The binder covers a mixed surface on the EIIA type-4 domain of the mannose-specific PTS EIIAB component from Escherichia coli O157:H7. Helices, loops and a strand present aromatic and aliphatic side chains here, interspersed with polar and charged ones. Every structure and every binding outcome below is computed, and none has been measured.

Target sequence: TIAIVIGTHGWAAEQLLKTAEMLLGEQENVGWIDFVPGENAETLIEKYNAQLAKLDTTKGVLFLVDTWGGSPFNAASRIVVDKEHYEVIAGVNIPMLVETLMARDDDPSFDELVALAVETGRE

Starting binder, 81 residues: SDYDAQIARIDAELAVLNAQLEGFRRAIDPDSDNPNVFVLFKRPLPPGITHEGILAVLNAKDAAEMRREAVQAQKEEAERQ

Modelled complex:
């Protein structure tokens, strides 16, 4: 499956996943990080990389983050740049996460999954 | 105090950086009625905008936020005396 990593300000990322799992059941190949006071993009890159080390990234990595321009977005962008089948989407919410996880099980192309995540998050 | 003045200067810098980021977002996704959702790397960039340029502004913002947090901590320590 395509690996998914959730990054948010504060402690929301794990709660988003737990909520999606209430609806979908346990999800594999998903990671998350928190962003708390005292951290910056460099520490978040380390935290993202620690999550990626536990995941199967061979089919690509999709970062779902809360806000454009925040540190979770910045850190993810620095990982994503110049990598094929890596992307970051700002604006993660429960509909986006749930629909993305469901569609992932249908073995879509990476580009198809990205397009679905954006479309669903905008609804 | 000196800490408040430092914070104000950093906040002015952040306001400029945030305006630049909003300008990038609008230029890259001009049709978006929903500014909450944004994707950067799987889309064409308008002339004059590069991933390197965007990353430079993001990095400058992160650095300014780090400086602001450090000054705030110094202010709080000084107030404890």
């Amino acid at each position: 499956t395509i690996a998914i990593v959730i990054g948010t300000h504060g402690w929301a990322a794990e709660q988003l996943l737990k909520t999606a799992e209430m609806l979908l059941g346990e999800q594999e190949n998903v990671g998350w990080i928190d962003f708390v006071p005292g951290e910056n993009a460099e520490t978040l890159i380390e935290k993202y990389n620690a999550q990626l080390a536990k995941l199967d990234t061979t089919k690509g990595v999709l970062f779902l983050v809360d806000t454009w321009g925040g540190s979770p977005f910045n850190a993810a962008s620095r990982i994503v740049v110049d990598k094929e089948h890596y992307e970051v989407i700002a604006g993660v919410n429960i509909p986006m996460l749930v629909e993305t996880l469901m569609a992932r099980d249908d073995d879509p192309s990476f580009d198809e999954l990205v397009a679905l995540a954006v479309e669903t998050g905008r609804e | 105090s000196d800490y408040d003045a430092q914070i104000a200067r950093i906040d002015a810098e952040l306001a400029v950086l945030n305006a630049q980021l909003e300008g990038f977002r609008r230029a890259i996704d001009p049709d978006s009625d929903n500014p909450n959702v944004f994707v950067l790397f799987k889309r064409p960039l308008p002339p004059g905008i590069t991933h390197e340029g965007i990353l430079a502004v993001l990095n400058a913002k992160d650095a300014a936020e780090m400086r602001r947090e450090a000054v705030q901590a110094q202010k709080e320590e000084a107030e404890r005396q």

At the outset, the binder's first helix rests on target W68. A long binder loop runs past target R122 and along the E87–A90 strand, and the second helix covers target F73, N74 and S77 before reaching the loop around target N40. This design is the first lead.

Round 1 changes N34→S, V39→A and L58→G. The variant is predicted to bind the target worse and is set aside. In the binder loop, A39 keeps target E87 but loses valine's packing against I89 and V118. In the second helix, L58 lies against target G69, F73 and N74, whereas glycine only grazes N74. Binder S34 adds a hydrogen bond to the backbone of target R122. Lost hydrophobic contact and a more flexible helix are plausible costs, though the changes are not tested separately.

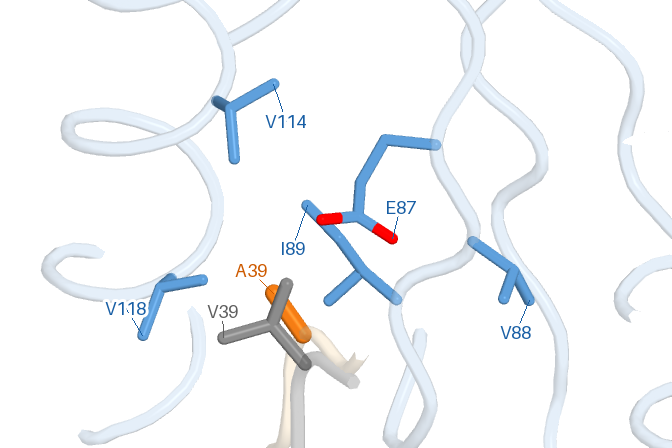
Binder V39→A near target E87, I89 and V118, with the old side chain gray, the new one orange and target residues blue. These views use one predicted model apiece and draw its polar contacts as dashes; the text counts only contacts that most of the models share.

Round 2 makes the N34→D, F41→H, K42→Q variant: no predicted gain, no loss, and the lead stays. Binder H41 hydrogen-bonds to target S77 and keeps V80, but gives up phenylalanine's contacts with V81 and V88. Binder Q42 trades target F110 for a hydrogen bond to the Y86 backbone, while D34 loosens from target R122. New polar contacts may offset the lost packing.

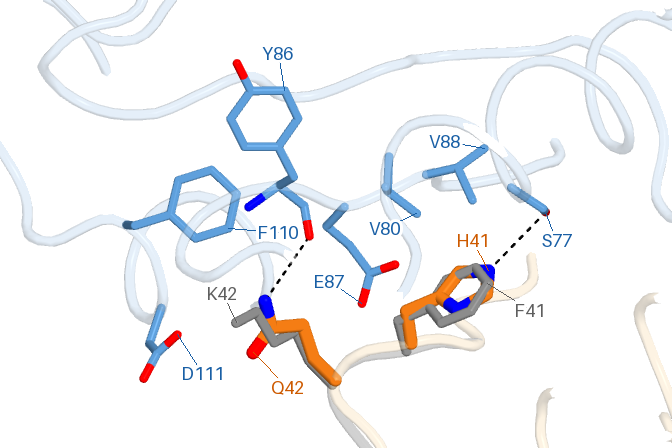
Binder F41→H and K42→Q with target S77, V80, Y86, E87, V88 and F110.

Round 3 tries D29→E in the binder loop. Against the target, this form is expected to perform on a par with the current lead, and it is not kept. Both acids form a salt bridge with target R122, which suggests that the pairing tolerates an extra methylene.

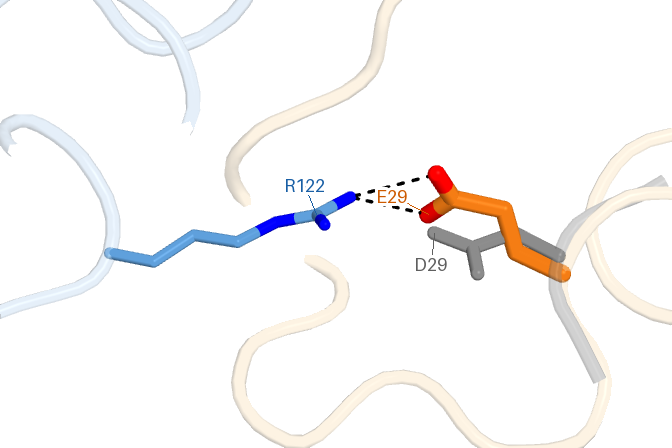
Binder D29→E beside target R122.

In round 4, the computed effect of N59→H on binding is neutral, so the lead stands. On the binder's second helix, asparagine only brushes target N74 and R78, and histidine only brushes N74. Neither appears to contribute much from this peripheral position.

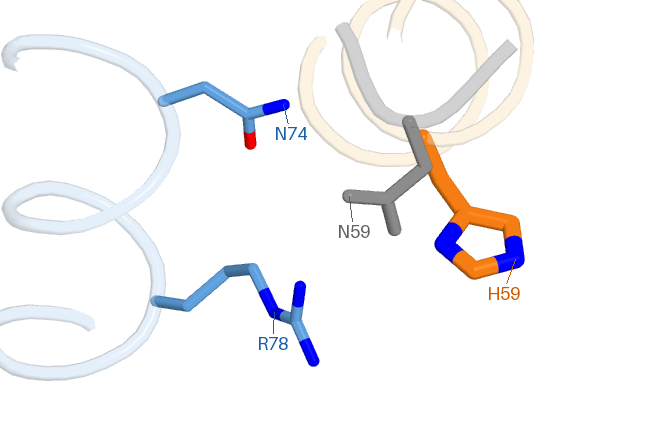
Binder N59→H beside target N74 and R78.

Round 5 combines L21→F, L40→N and E65→L. The variant binds worse in the prediction and is discarded. Binder L40 sits against target F73; asparagine leaves that ring, hydrogen-bonds to target E87 and contacts V114 and V118. Binder F21 touches target W68 and G69 but lacks the earlier backbone hydrogen bond to W68, and binder L65 finds no lasting partner. Taking a nonpolar side chain off target F73 may be the cost, although the other changes could share it.

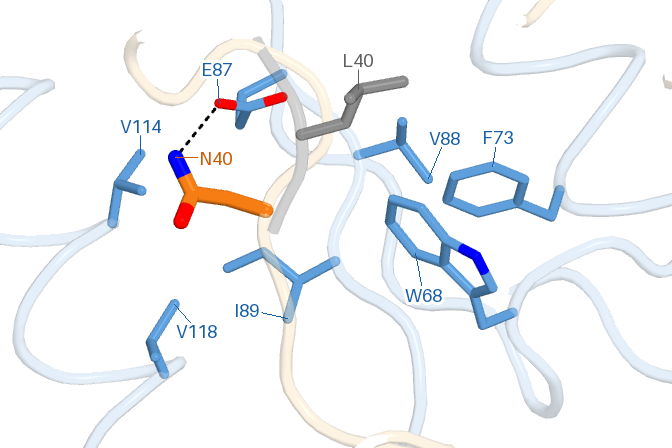
Binder L40→N among target W68, F73, E87, V114 and V118.

Round 6 gives the N34→W, N59→S variant: neither gain nor loss as modelled, so it is not carried forward. Binder W34 still lies against target R122 and adds a hydrogen bond to its backbone. Binder S59 stays at the fringe of target N74 and R78. The large indole finds no new target residue, which may be why its bulk brings no benefit.

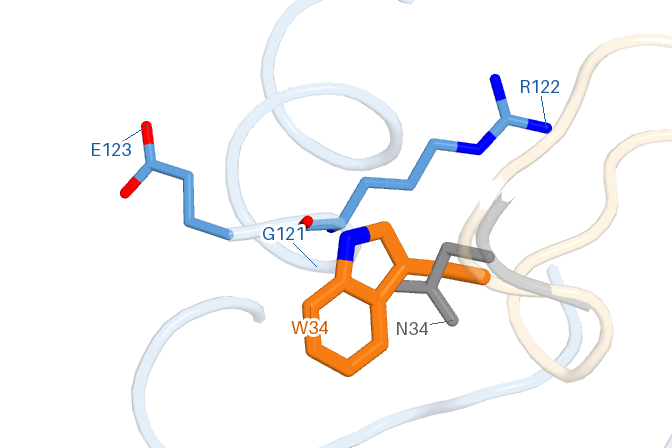
Binder N34→W with target G121, R122 and E123.

Round 7 introduces R25→F, K42→H and N59→E. This form is predicted to perform worse than the current lead and is dropped. Binder F25 rests on target W68 as arginine does, H42 adds a hydrogen bond to target E87, and E59 hardly reaches target R78. These local contacts do not explain the decline. Nearby, binder N34 loses its packing with target R122, and binder V37 loses both its backbone hydrogen bond to that arginine and its contact with target M96, so the loop may be seated less well.

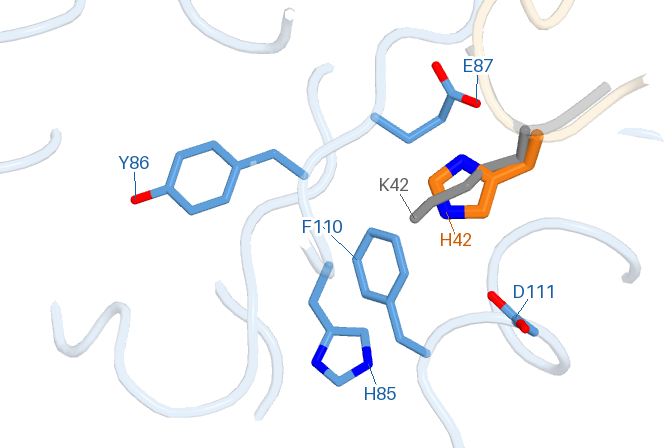
Binder K42→H near target Y86, E87, F110 and D111.

In round 8, the predicted effect of N59→D, judged against the current lead, is neutral, and asparagine stays. Aspartate turns glancing contacts into a hydrogen bond with target N74 and a salt bridge with R78. Such bonds at an interface edge compete with water, which could leave little net gain.

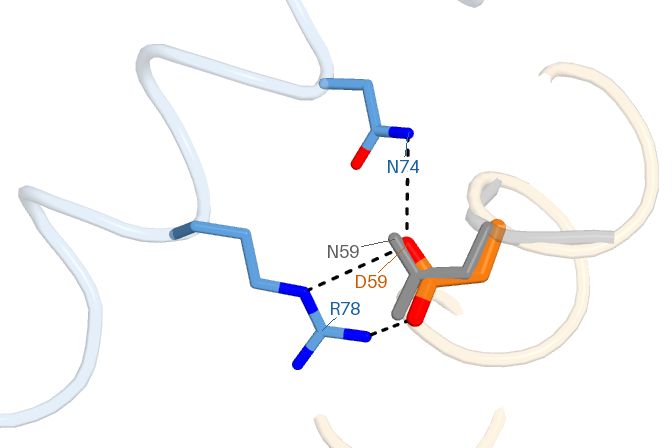
Binder N59→D with target N74 and R78.

Round 9 changes D33→S, N34→D and L55→F. The variant is predicted to bind the target better and becomes the current lead with all three changes. On the second helix, binder F55 keeps leucine's contacts with target S77 and V81 and extends to R78. In the loop, binder S33 just reaches target R122, and D34 lies against it as asparagine did. The broader ring is a plausible source of the gain, but the loop changes cannot be excluded.

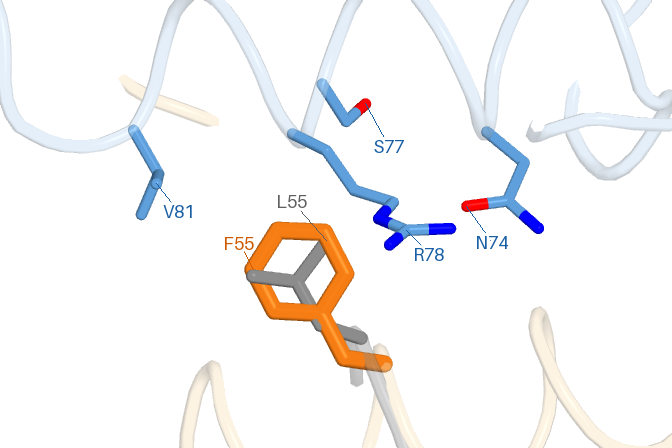
Binder L55→F with target N74, S77, R78 and V81.

Round 10 makes the F55→M, E69→Y variant: a drop, with weaker predicted binding. Binder M55 holds target S77 and R78 but loses V81. Binder Y69 lies against target P37 and G38 without glutamate's hydrogen bond to the G38 backbone. Either loss could matter, and the contacts of binder K42 shift as well. The lead keeps F55 and E69.

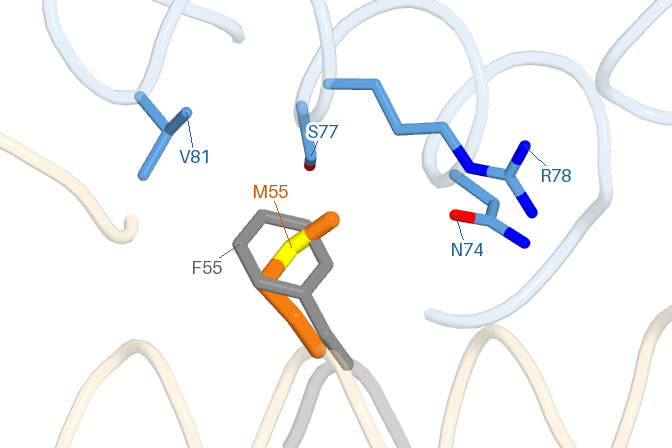
Binder F55→M with target N74, S77, R78 and V81.

Round 11 tries K42→G. Against the target, this form is computed to perform slightly better than the current lead, and it takes over. Lysine contacts target E87 and F110 and forms a salt bridge with D111, while glycine scarcely meets E87. The contacts do not account for the small gain. One possibility is that glycine lets the binder loop adopt a less strained backbone.

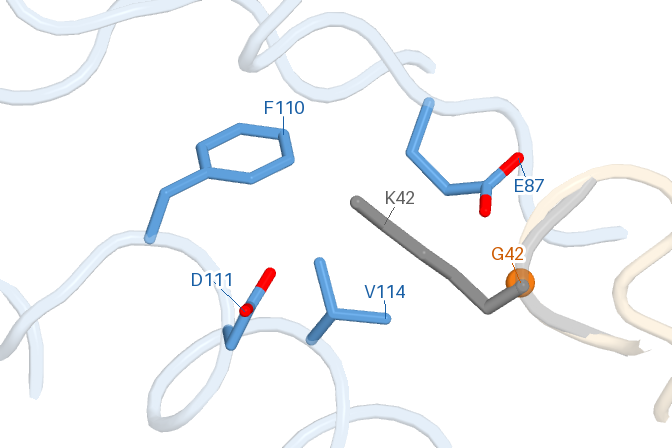
Binder K42→G near target E87, F110, D111 and V114.

In round 12, the effect of F41→L on predicted binding is a large reduction, and the change is rejected. Binder F41 fits among target S77, V80, V81 and V88, bridging a helix and the strand. Leucine keeps the first three but misses V88, and binder F55 also loses target R78. Hydrophobic character alone seems insufficient here. Histidine also misses V88 yet is tolerated alongside the other changes of round 2, so a flat ring, or histidine's hydrogen bond to S77, may supply something leucine lacks.

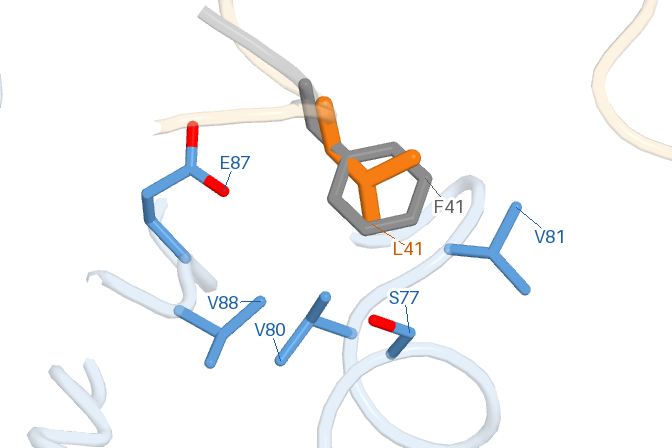
Binder F41→L among target S77, V80, V81 and V88.

Round 13 pairs V39→Q with M66→F. The variant is expected to bind better, and both changes enter the current lead. Binder Q39 gives up target I89 but hydrogen-bonds to E87, a bond that the alanine side chain of round 1 cannot make. Binder F66 keeps methionine's contact with target N40 and spreads onto E39. An amide suits the acidic partner and a ring offers the target loop more surface, so either change or both may help.

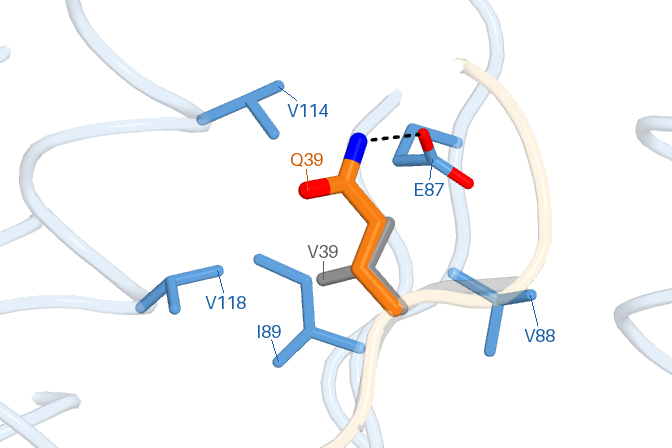
Binder V39→Q near target E87, I89, V114 and V118.

Round 14 gives the N36→G, F38→Y, F66→Q variant: a drop, predicted to bind far worse. Binder G36 remains marginal to target A90 and G91, and Y38 preserves the contact with target W68 and the backbone pairing with A90. Binder Q66 hydrogen-bonds to target N40 but loses E39. Elsewhere, binder L21 loses its packing against target W68, and binder S32 and V37 lose hydrogen bonds to target R122. The direct contacts hardly explain so large a fall; glycine's flexibility or the added hydroxyl may disturb the loop.

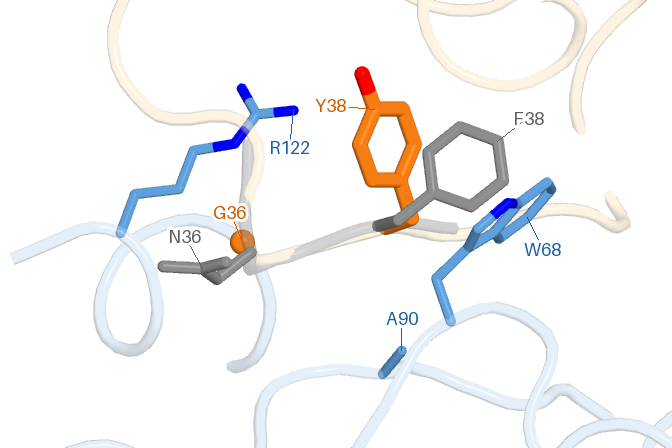
Binder F38→Y and N36→G with target W68, A90 and R122.

Round 15 tests F66→N alone. This form performs worse than the current lead in the model, so F66 stays. Asparagine still meets target N40 but no longer covers E39, and binder D62 also loses its packing against target N40. The result suggests that a small amide cannot replace the ring's broad contact with this loop.

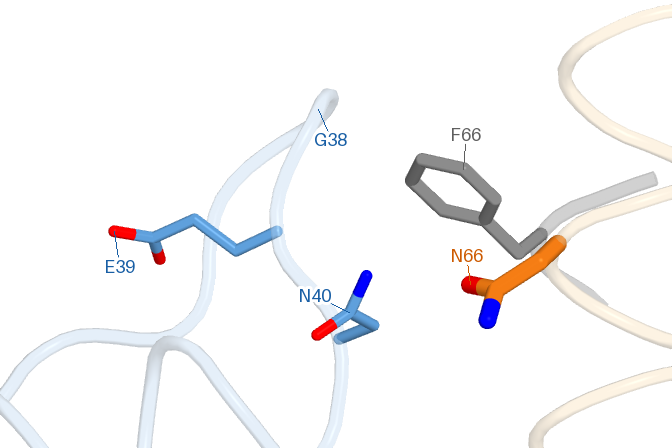
Binder F66→N beside target G38, E39 and N40.

The best design overall is the lead from round 13, carrying D33→S, N34→D, V39→Q, K42→G, L55→F and M66→F. It is predicted to bind far better than the start, and its interface is modelled with confidence.

Final binder: SDYDAQIARIDAELAVLNAQLEGFRRAIDPDSSDPNVFQLFGRPLPPGITHEGIFAVLNAKDAAEFRREAVQAQKEEAERQ

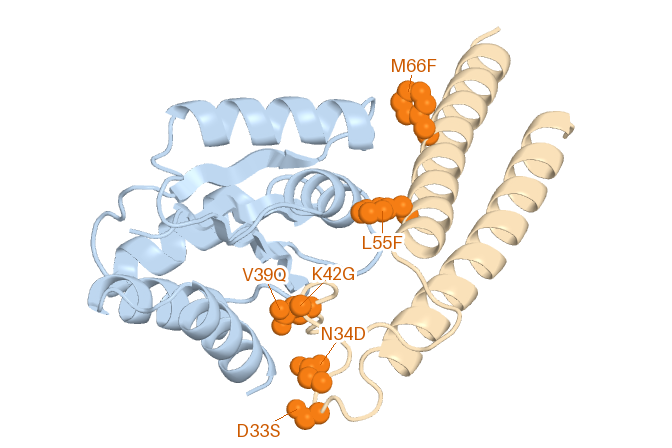
The whole final complex, with the target pale blue, the binder pale orange and side chains that differ from the start as orange spheres.

The predictions favor a binder whose loop lays nonpolar side chains across this surface: V37 against target M96 and V118, F38 against target W68 with its backbone paired to A90, L40 against target F73, and F41 among target S77, V80, V81 and V88. The preference for phenylalanine over leucine at binder position 41 has the clearest support. Along the second helix, the favored design places F55 on target S77, R78 and V81, L58 on target F73 and N74, and F66 on target E39 and N40. Of these three, only position 66 is tested alone.

Polar binder residues complete the predicted interface: an acid at 29 for target R122, Q39 for target E87, D62 for target A41 and S71, and E69 for the backbone of target G38. Binder positions 34 and 59 accept varied side chains, with no evident reward for extra polar bonds, and glycine is slightly preferred to lysine at 42. The predictions argue against leucine at 41 and asparagine at 66. Less certainly, because the changes come in groups, they also argue against trimming positions 39 and 58, making 40 polar, replacing F55 and E69 together, and combining G36, Y38 and Q66 in the binder.